# Mutational analysis of an antibody Fv against the sugar phosphatase YfbT

The target is the sugar phosphatase YfbT from Actinomycetes, and the sequence used may represent a single domain. The site lies mainly near its C-terminus, where a loop, strand residues and a helix meet. The binder is an antibody Fv with a heavy chain (HC) and a light chain (LC), each numbered sequentially.

Target sequence: MKISAVLFDVDGVLLDSAGAHRRVWDAWSAARGLDPEKVWELTFGRRPEDTVRDVAAHLDPATERKTLDRLLAEEMGSIQPIEGAADLLNSLSGAPWAIVTSGARDFVEARFAATGLPLPAVRVYASDVRHAKPAPDCFTLAASRLGVPASECLVVEDAPAGIQAAVAAGCIAVGLTTTHTEDALAQARVCVASLADVRSLLTAYGVGAGGS

Starting design: VH: DVQLQESGPSLVKPSQTLSLTCSVTGDSITSGYWSWIRKFPGNRLEYMGFVSYSGNEFYNPSLKSRISITRDTSKNQYYLDLNSVTTEDTATYYCANLRRDYWGQGTLVTVSA VL: DIVLTQSPATLSVTPGNSVSLSCRASQSLIFHLHWYQQKSHESPRLLIKYVPLLASGIPSRFSGSGSGTDFTLSINSVETEDFGMYFCQQSEQPLFTFGGGTKLEIK

Co-folded model of the target and the binder:
Amino acid sequence: MKISAVLFDVDGVLLDSAGAHRRVWDAWSAARGLDPEKVWELTFGRRPEDTVRDVAAHLDPATERKTLDRLLAEEMGSIQPIEGAADLLNSLSGAPWAIVTSGARDFVEARFAATGLPLPAVRVYASDVRHAKPAPDCFTLAASRLGVPASECLVVEDAPAGIQAAVAAGCIAVGLTTTHTEDALAQARVCVASLADVRSLLTAYGVGAGGS
Amino acid sequence: DVQLQESGPSLVKPSQTLSLTCSVTGDSITSGYWSWIRKFPGNRLEYMGFVSYSGNEFYNPSLKSRISITRDTSKNQYYLDLNSVTTEDTATYYCANLRRDYWGQGTLVTVSA
Amino acid sequence: DIVLTQSPATLSVTPGNSVSLSCRASQSLIFHLHWYQQKSHESPRLLIKYVPLLASGIPSRFSGSGSGTDFTLSINSVETEDFGMYFCQQSEQPLFTFGGGTKLEIK
């Protein structure tokens, strides 16, 4: 078995952003008299406008999306890299890799610039695909843009929908237990607790600085 | 702290059923995969099978006509029944959860007339 | 069934020296090769979970390497507490299997 490329999710994998997203939704919910726990439960794996439609059908999703984007921008300084992200990404400078995210292009790129994480040439955002995770579209597109068979792509994901998308794409799915338990990520080929462990797996297969 | 403890007879006669209990404390058997593994004289380890959190079962094909692994979630226990034992079933029996790295202390069961 | 063949069956070593233990799988494995230590009258102790990843609390003198069908457990500077049995184990397929073991003993 060969690993020729790495596909990273962003939130919960490279950026420690769950707290910021939770605070944004809690603030938005409170201002509208909504139950923040119920709203938060409906955010997983979904675009913000879809969550708004489900919890507040009387509000315009486009207007509310702008409010949520503004609230998230105010959290920009609180979003830091996941431990080991910079070391791992810098070790891949010669290897094909991509980010694959449900996040908005402008926000994600601003976060990478502000945190100093390297941006890969290949990036797949929510707007690039018709069907969101758990559909395989985003990982299939990333593999295609890298010119690598999906079966040779290792995907690093922290969420069940992302693991399902990676498996459906035929990728090698590695679960990172930053936001979900190993049981929740059971479809992954293996679950690990840290990006240092991801780096060790990649090195064992000749990917990264130690492999050449 | 998680503990797995095997209990049951240390001596079983040929043709009888070997029945063991694994008592689990510190974690719930309503999640994960709960296994039985045995070590023969001469240090050979054999995976016997599991019962899962959803009640699904897997058995070693060499044992499948004789083995049953069941659970009682209200007691947080799971069980091994091995029918029609022979002296070749003499071994140390372990309950285990391999994914979580849980092992019981093991219990030696001797099958002898 | 995936057959795991360990060699040597017995390895004698003077404390302080380094050793390597071999495990060969009859089929290619993807991450799903593990290493255990078992001392007399104890339960198996996980050393390497998904080669090459070191299990929690295991000293760094232990390391796992290899991929595909050929795997190695290395012990750098063997200590007296390291003597005992070592088993590889695969979880690639539902009938999990163990190697026949390598006994590490004092020279």

The target's loop presents Glu182, Asp183 and Arg189. Ile172 and Val190 lie in strands, Met1 is nearby, and the helix contributes Asp197, Ser200, Leu201, Ala204 and Tyr205. In the starting design, the LC makes most of the contacts, while HC Arg100 forms a salt bridge with Asp183.

All structures and binding outcomes here are computed, not measured. Each variant is built on and compared with the reference, the best design up to that point. Binder residues carry HC or LC, and unprefixed residues in contact descriptions belong to the target.

## LC His32 to Tyr and LC Glu92 to Trp

It seems from the prediction that the variant with LC His32 to Tyr and LC Glu92 to Trp binds far less strongly than the reference. LC His32 in CDR-L1 hydrogen-bonds to the backbone of Arg189, and LC Glu92 in CDR-L3 forms a salt bridge with its side chain. With both replaced, the complex cannot be modelled reliably. Exchanging these polar partners for bulky aromatics may be the cause, although the mutations cannot be separated.

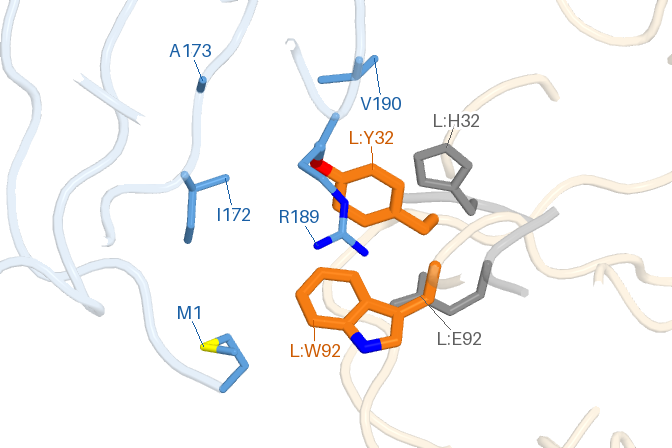
LC His32 to Tyr and LC Glu92 to Trp near Arg189 and Val190, with old side chains in gray, new ones in orange and target residues in blue. The close-ups each come from a single predicted structure, whose polar contacts are dashed; the text follows the consensus of the predictions, so the two can differ.

## LC Leu53 to Tyr

Following LC Leu53 to Tyr, the complex is predicted to be much less stable. This CDR-L2 leucine rests against Asp197 and Leu201 on the helix, whereas the tyrosine variant has no dependable placement. The long, rigid ring may be too large for the space.

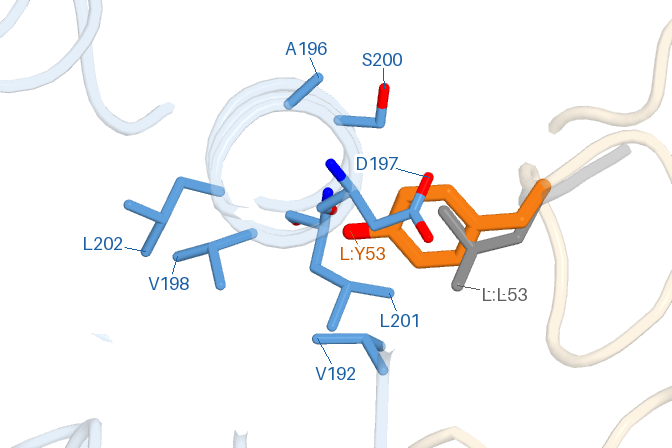
LC Leu53 to Tyr, overlaid on the earlier design's pose, beside Asp197, Ser200 and Leu201.

## LC Phe31 to Met

The binder is changed by LC Phe31 to Met, and a severe impairment of binding is predicted. The CDR-L1 phenylalanine sits among Ile172, Arg189, Val190, Leu201 and Tyr205, a largely nonpolar patch. No trustworthy complex emerges with methionine. It is also hydrophobic, but its flexible, unbranched chain may fit the patch poorly.

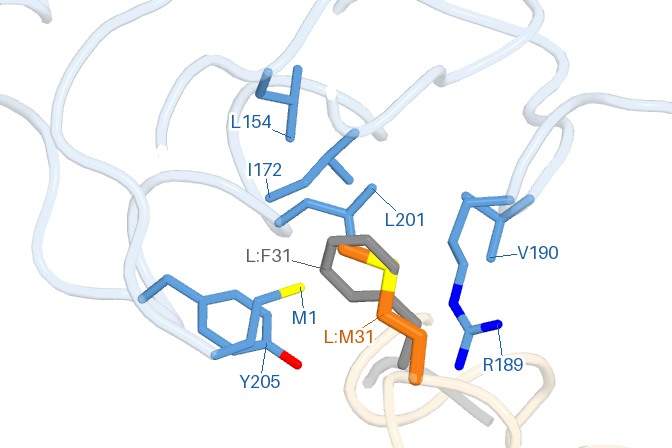
LC Phe31 to Met among Ile172, Val190, Leu201 and Tyr205.

## HC Ser31 to Gly

Per the model, HC Ser31 to Gly probably does not alter affinity. The CDR-H1 serine only grazes Asp183, and glycine makes no consistent contact, so little appears to be lost with the side chain.

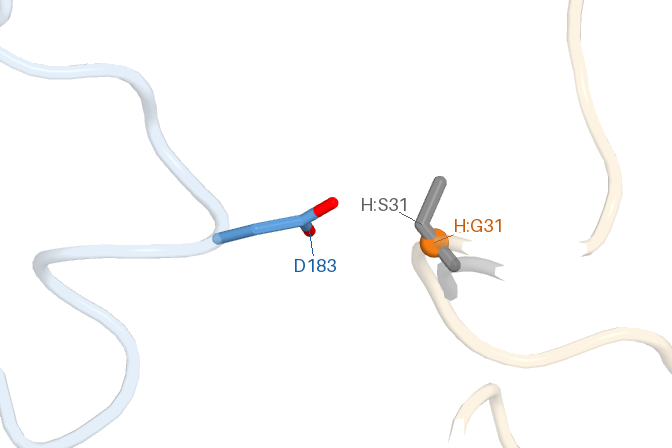
HC Ser31 to Gly near Asp183.

## HC Gly32 to Asp and LC Tyr50 to Gln

Compared with the reference, HC Gly32 to Asp with LC Tyr50 to Gln is predicted to reduce affinity sharply. HC Gly32 in CDR-H1 has no stable contact, while LC Tyr50 in CDR-L2 lies against Val190. The variant's binding mode is unresolved. Glutamine gives up the aromatic surface, and aspartate may be repelled by the target's acidic loop, so either mutation could be responsible.

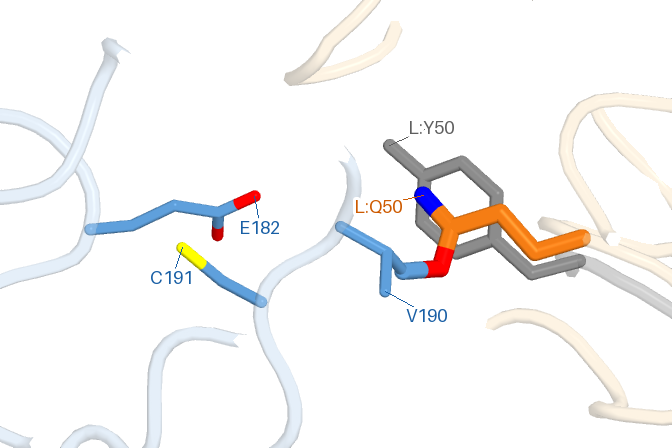
LC Tyr50 to Gln with Glu182, Val190 and Cys191.

## LC Ile30 to Val

According to the structural model, LC Ile30 to Val leaves binding essentially unaffected. Both side chains contact Met1 and Arg189 from CDR-L1, suggesting that the extra carbon of isoleucine is dispensable. A new hydrogen bond from the HC Gly32 backbone to Asp183 brings no net benefit.

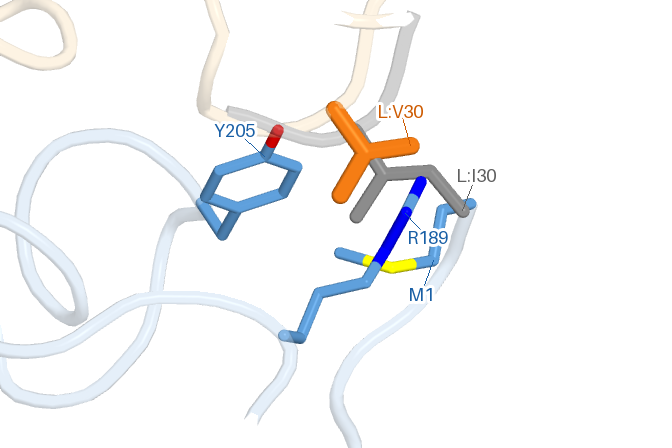
LC Ile30 to Val beside Met1, Arg189 and Tyr205.

## LC Pro52 to Leu

The LC Pro52 to Leu variant appears in the model to bind far less strongly than the reference. The CDR-L2 proline nestles against Ser200, Leu201 and Ala204, and the leucine variant cannot be positioned with confidence. Leucine reaches farther from the backbone and may hold the loop away from the helix.

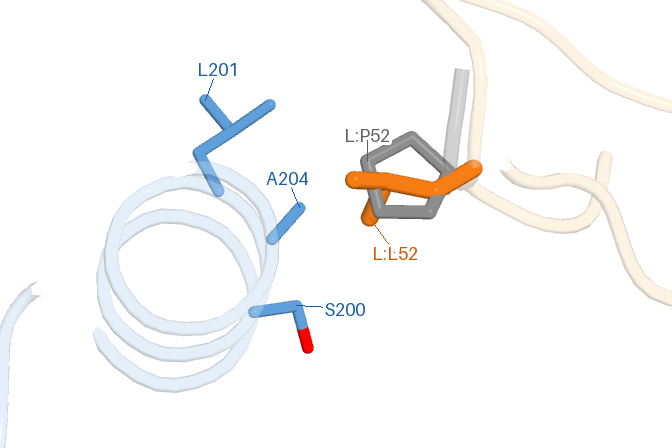
LC Pro52 to Leu facing Ser200, Leu201 and Ala204.

## LC Leu29 to Phe

Following LC Leu29 to Phe, the modelled complex is about equally stable. This CDR-L1 position trades a marginal contact with Tyr205 for one with Arg189, while LC Ile30 shifts from Arg189 to Tyr205. The contacts seem merely redistributed, and the starting design remains the reference.

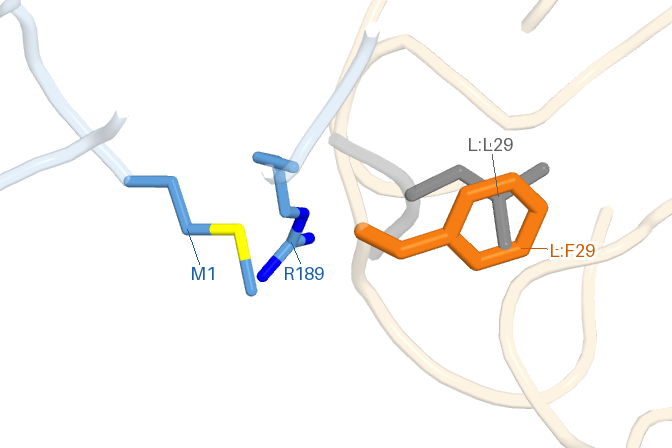
LC Leu29 to Phe near Met1 and Arg189.

## LC His32 to Arg

The binder is changed by LC His32 to Arg, and the predicted result is enhanced binding. Arginine keeps the hydrogen bond to the Arg189 backbone, reaches the Ala188 backbone as well and lies along the Arg189 side chain. The LC Leu29 backbone gains a hydrogen bond to Tyr205, and LC Phe31 exchanges Ile172 for Leu154. A long, polar-tipped side chain apparently suits this loop despite the neighboring positive charge. This variant becomes the reference.

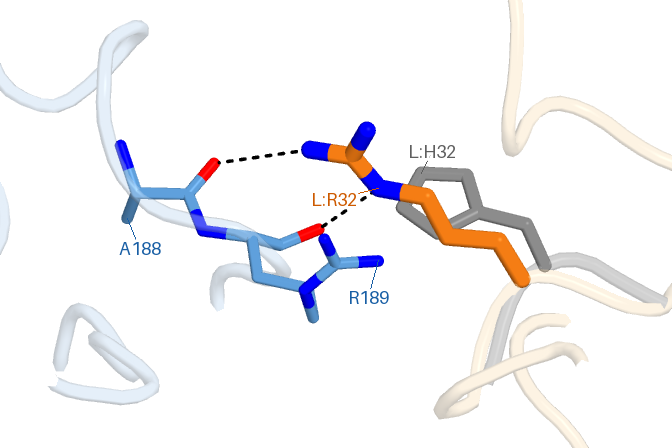
LC His32 to Arg beside Ala188 and Arg189.

## HC Tyr53 to Phe and LC Pro52 to Val

Per the model, HC Tyr53 to Phe with LC Pro52 to Val probably boosts affinity. In CDR-H2, phenylalanine settles against Asp183, where tyrosine has no persistent contact. LC Val52 retains the proline's contacts with Ser200, Leu201 and Ala204, perhaps because it is more compact than leucine.

The HC Gly32 backbone gains a hydrogen bond to Asp183, while the HC Arg99 salt bridge with Glu182 and the LC Phe31 contact with Arg189 disappear. Neither mutation can be credited alone, and both pass into the new reference.

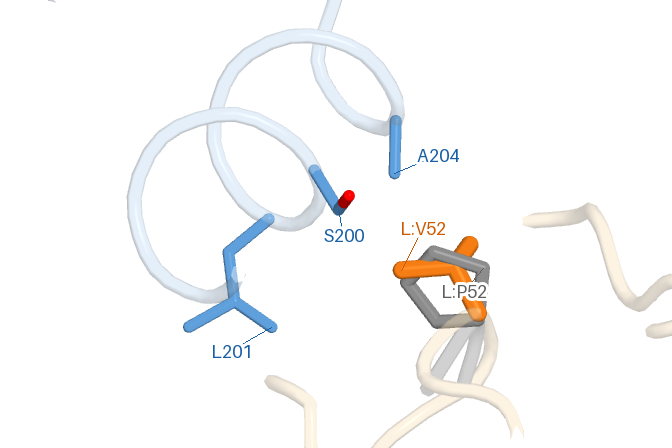
LC Pro52 to Val facing Ser200, Leu201 and Ala204.

## LC Arg32 to Leu

Compared with the reference, LC Arg32 to Leu is predicted to reduce affinity. Leucine still touches Arg189 but cannot hydrogen-bond to the loop backbone. The bonds from HC Ser31 and HC Gly32 to Asp183 also vanish. Relieving the like-charge approach apparently does not compensate for losing a long, polar side chain.

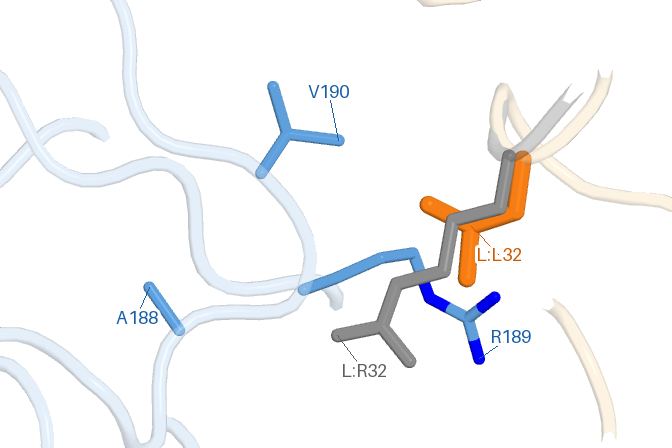
LC Arg32 to Leu near Ala188, Arg189 and Val190.

## LC Phe31 to Leu

According to the structural model, LC Phe31 to Leu increases binding. Leucine keeps Val190, Leu201 and Tyr205, gives up Ile3, Leu154 and Ile172, and picks up Met1, which LC Ile30 releases. In CDR-L2, LC Tyr50 gains a hydrogen bond to the Cys191 backbone, LC Val52 reaches Tyr205 and LC Leu53 reaches Ser200.

A smaller, branched side chain may let the LC seat more closely while filling the patch better than methionine, although methionine was tried in the starting background. This variant becomes the reference.

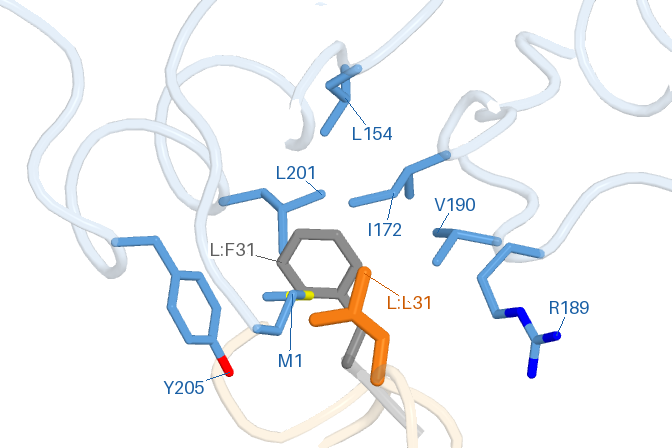
LC Phe31 to Leu among Met1, Ile172, Val190, Leu201 and Tyr205.

## LC Tyr50 to Asp

The prediction suggests that the LC Tyr50 to Asp variant binds less strongly than the reference. Aspartate still touches Val190, but the hydrogen bond to the Cys191 backbone passes to LC Lys49. LC Leu31 loses Val190, and LC Leu53 loses Ser200. A short, charged group seems a poor substitute for a ring against this nonpolar strand residue.

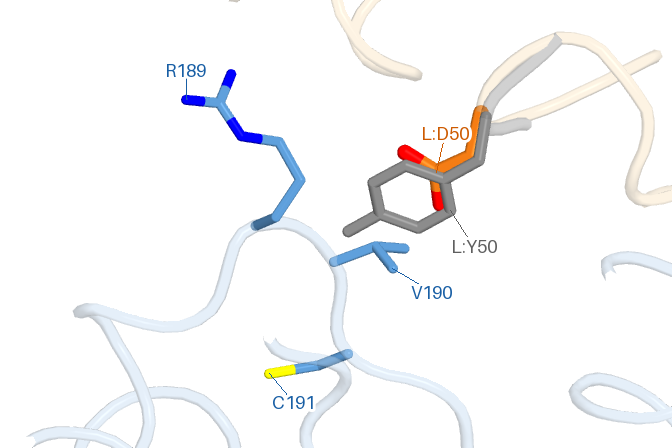
LC Tyr50 to Asp beside Arg189, Val190 and Cys191.

## HC Ser31 to Val and LC Leu53 to Asp

Following HC Ser31 to Val and LC Leu53 to Asp, the complex is expected to be far less stable. The serine hydrogen-bonds to Asp183, and the leucine covers Asp197, Ser200 and Leu201. The variant yields no credible arrangement. Placing a carboxylate beside Asp197 and the nonpolar Leu201 is a plausible cause, but valine also lacks the serine's hydroxyl, and their effects are not isolated.

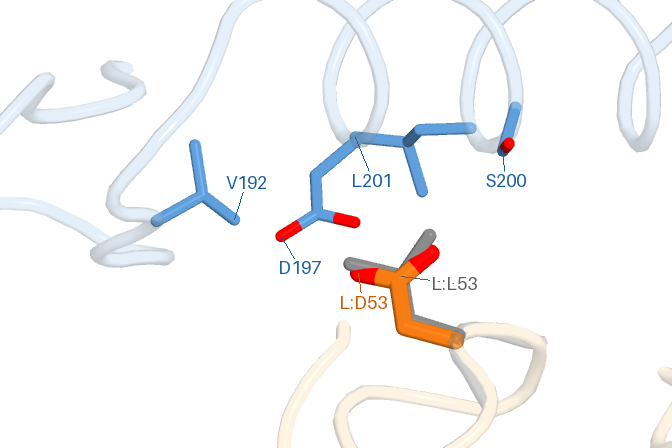
LC Leu53 to Asp, superimposed on the earlier design's pose, near Asp197, Ser200 and Leu201.

## HC Ser31 to Gln

The binder is changed by HC Ser31 to Gln, with no net effect predicted for binding. Glutamine only brushes Asp183 in place of the serine's hydrogen bond, and the HC Arg100 salt bridge with Asp183 is lost. The contacts do not explain why these losses are tolerated. The reference is retained.

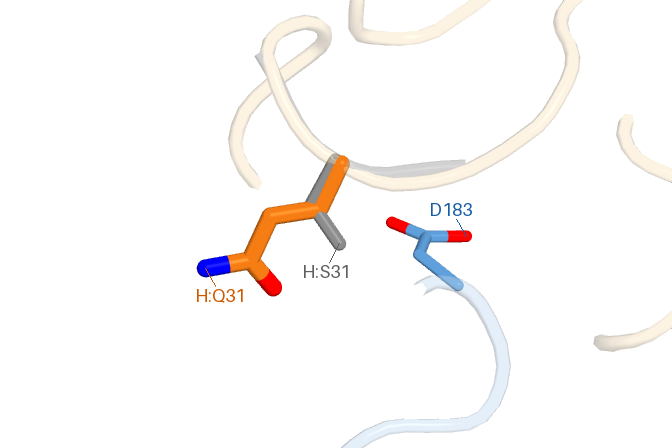
HC Ser31 to Gln near Asp183.

## LC Leu31 to Asn

Per the model, LC Leu31 to Asn probably lowers affinity greatly. Asparagine leaves Met1, Val190, Leu201 and Tyr205 to lie against Arg189 and hydrogen-bond with it. LC Val52 and the backbone of framework residue LC Gly66 both lose Tyr205, and LC Leu53 loses Asp197, while HC Arg100 gains contact with Glu182. Asparagine is close to leucine in size, so its polarity is the likely problem in this hydrophobic patch.

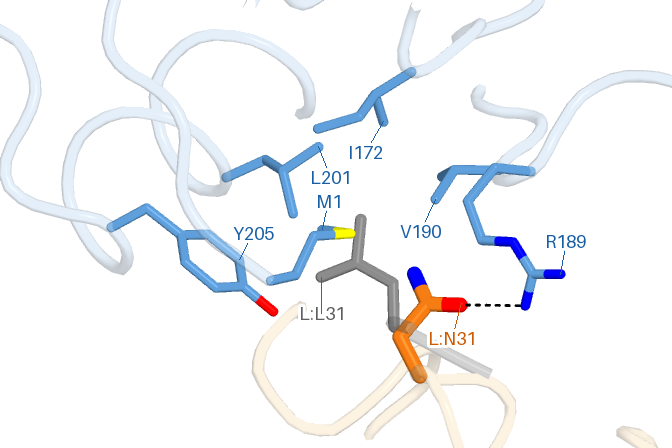
LC Leu31 to Asn with Met1, Arg189, Val190, Leu201 and Tyr205.

## LC Arg32 to Lys

Compared with the reference, LC Arg32 to Lys is predicted to preserve affinity. Lysine lies along Arg189 with the same like-charge approach, but lacks the hydrogen bonds to the Ala188 and Arg189 backbone. Those bonds therefore seem dispensable, and length and positive charge may better explain why both residues outperform leucine. Arginine is retained.

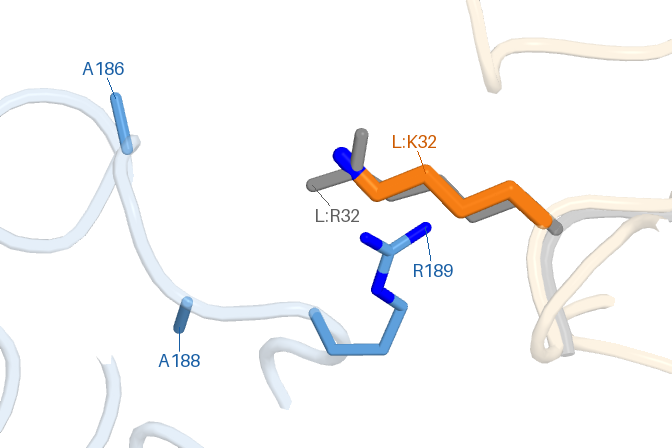
LC Arg32 to Lys beside Ala186, Ala188 and Arg189.

## The final design and what the target favors

The best design carries HC Tyr53 to Phe, LC Phe31 to Leu, LC His32 to Arg and LC Pro52 to Val. It is predicted to bind far more strongly than the starting design, with a confidently modelled interface.

Final design: VH: DVQLQESGPSLVKPSQTLSLTCSVTGDSITSGYWSWIRKFPGNRLEYMGFVSFSGNEFYNPSLKSRISITRDTSKNQYYLDLNSVTTEDTATYYCANLRRDYWGQGTLVTVSA VL: DIVLTQSPATLSVTPGNSVSLSCRASQSLILRLHWYQQKSHESPRLLIKYVVLLASGIPSRFSGSGSGTDFTLSINSVETEDFGMYFCQQSEQPLFTFGGGTKLEIK

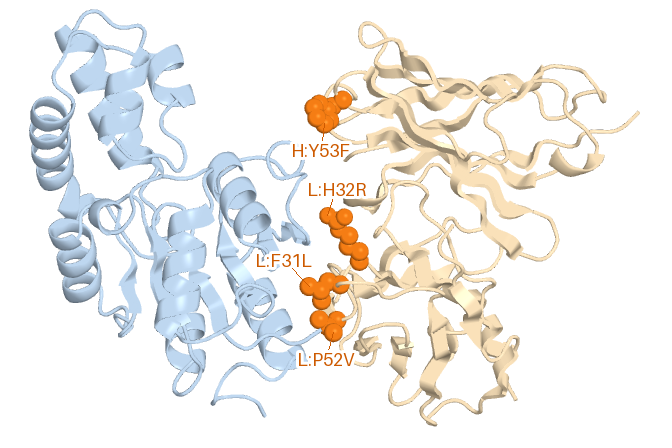
The whole final complex, with the target in pale blue, the binder in pale orange and side chains that differ from the start as orange spheres.

The predictions favor hydrophobic side chains of the right shape over Val190, Leu201 and Tyr205. At LC 31, leucine does best, ahead of phenylalanine, while methionine and asparagine are strongly disfavored. Against the helix, they favor a compact residue at LC 52, proline or valine rather than leucine, and leucine rather than tyrosine at LC 53. Tyrosine at LC 50 covers Val190 and reaches the Cys191 backbone. Acidic replacements at LC 50 and LC 53 are best avoided, though the latter appears only in a double mutant.

Beside Arg189, the predictions favor a long, basic residue at LC 32, either arginine or lysine. The final design also keeps the LC Glu92 salt bridge to Arg189, and HC Arg100 in CDR-H3 pairs with Glu182 and Asp183, although neither position is mutated alone. LC 29, LC 30 and HC 31 tolerate the single mutations tried, so the main predicted demands fall on LC 31, LC 32 and CDR-L2.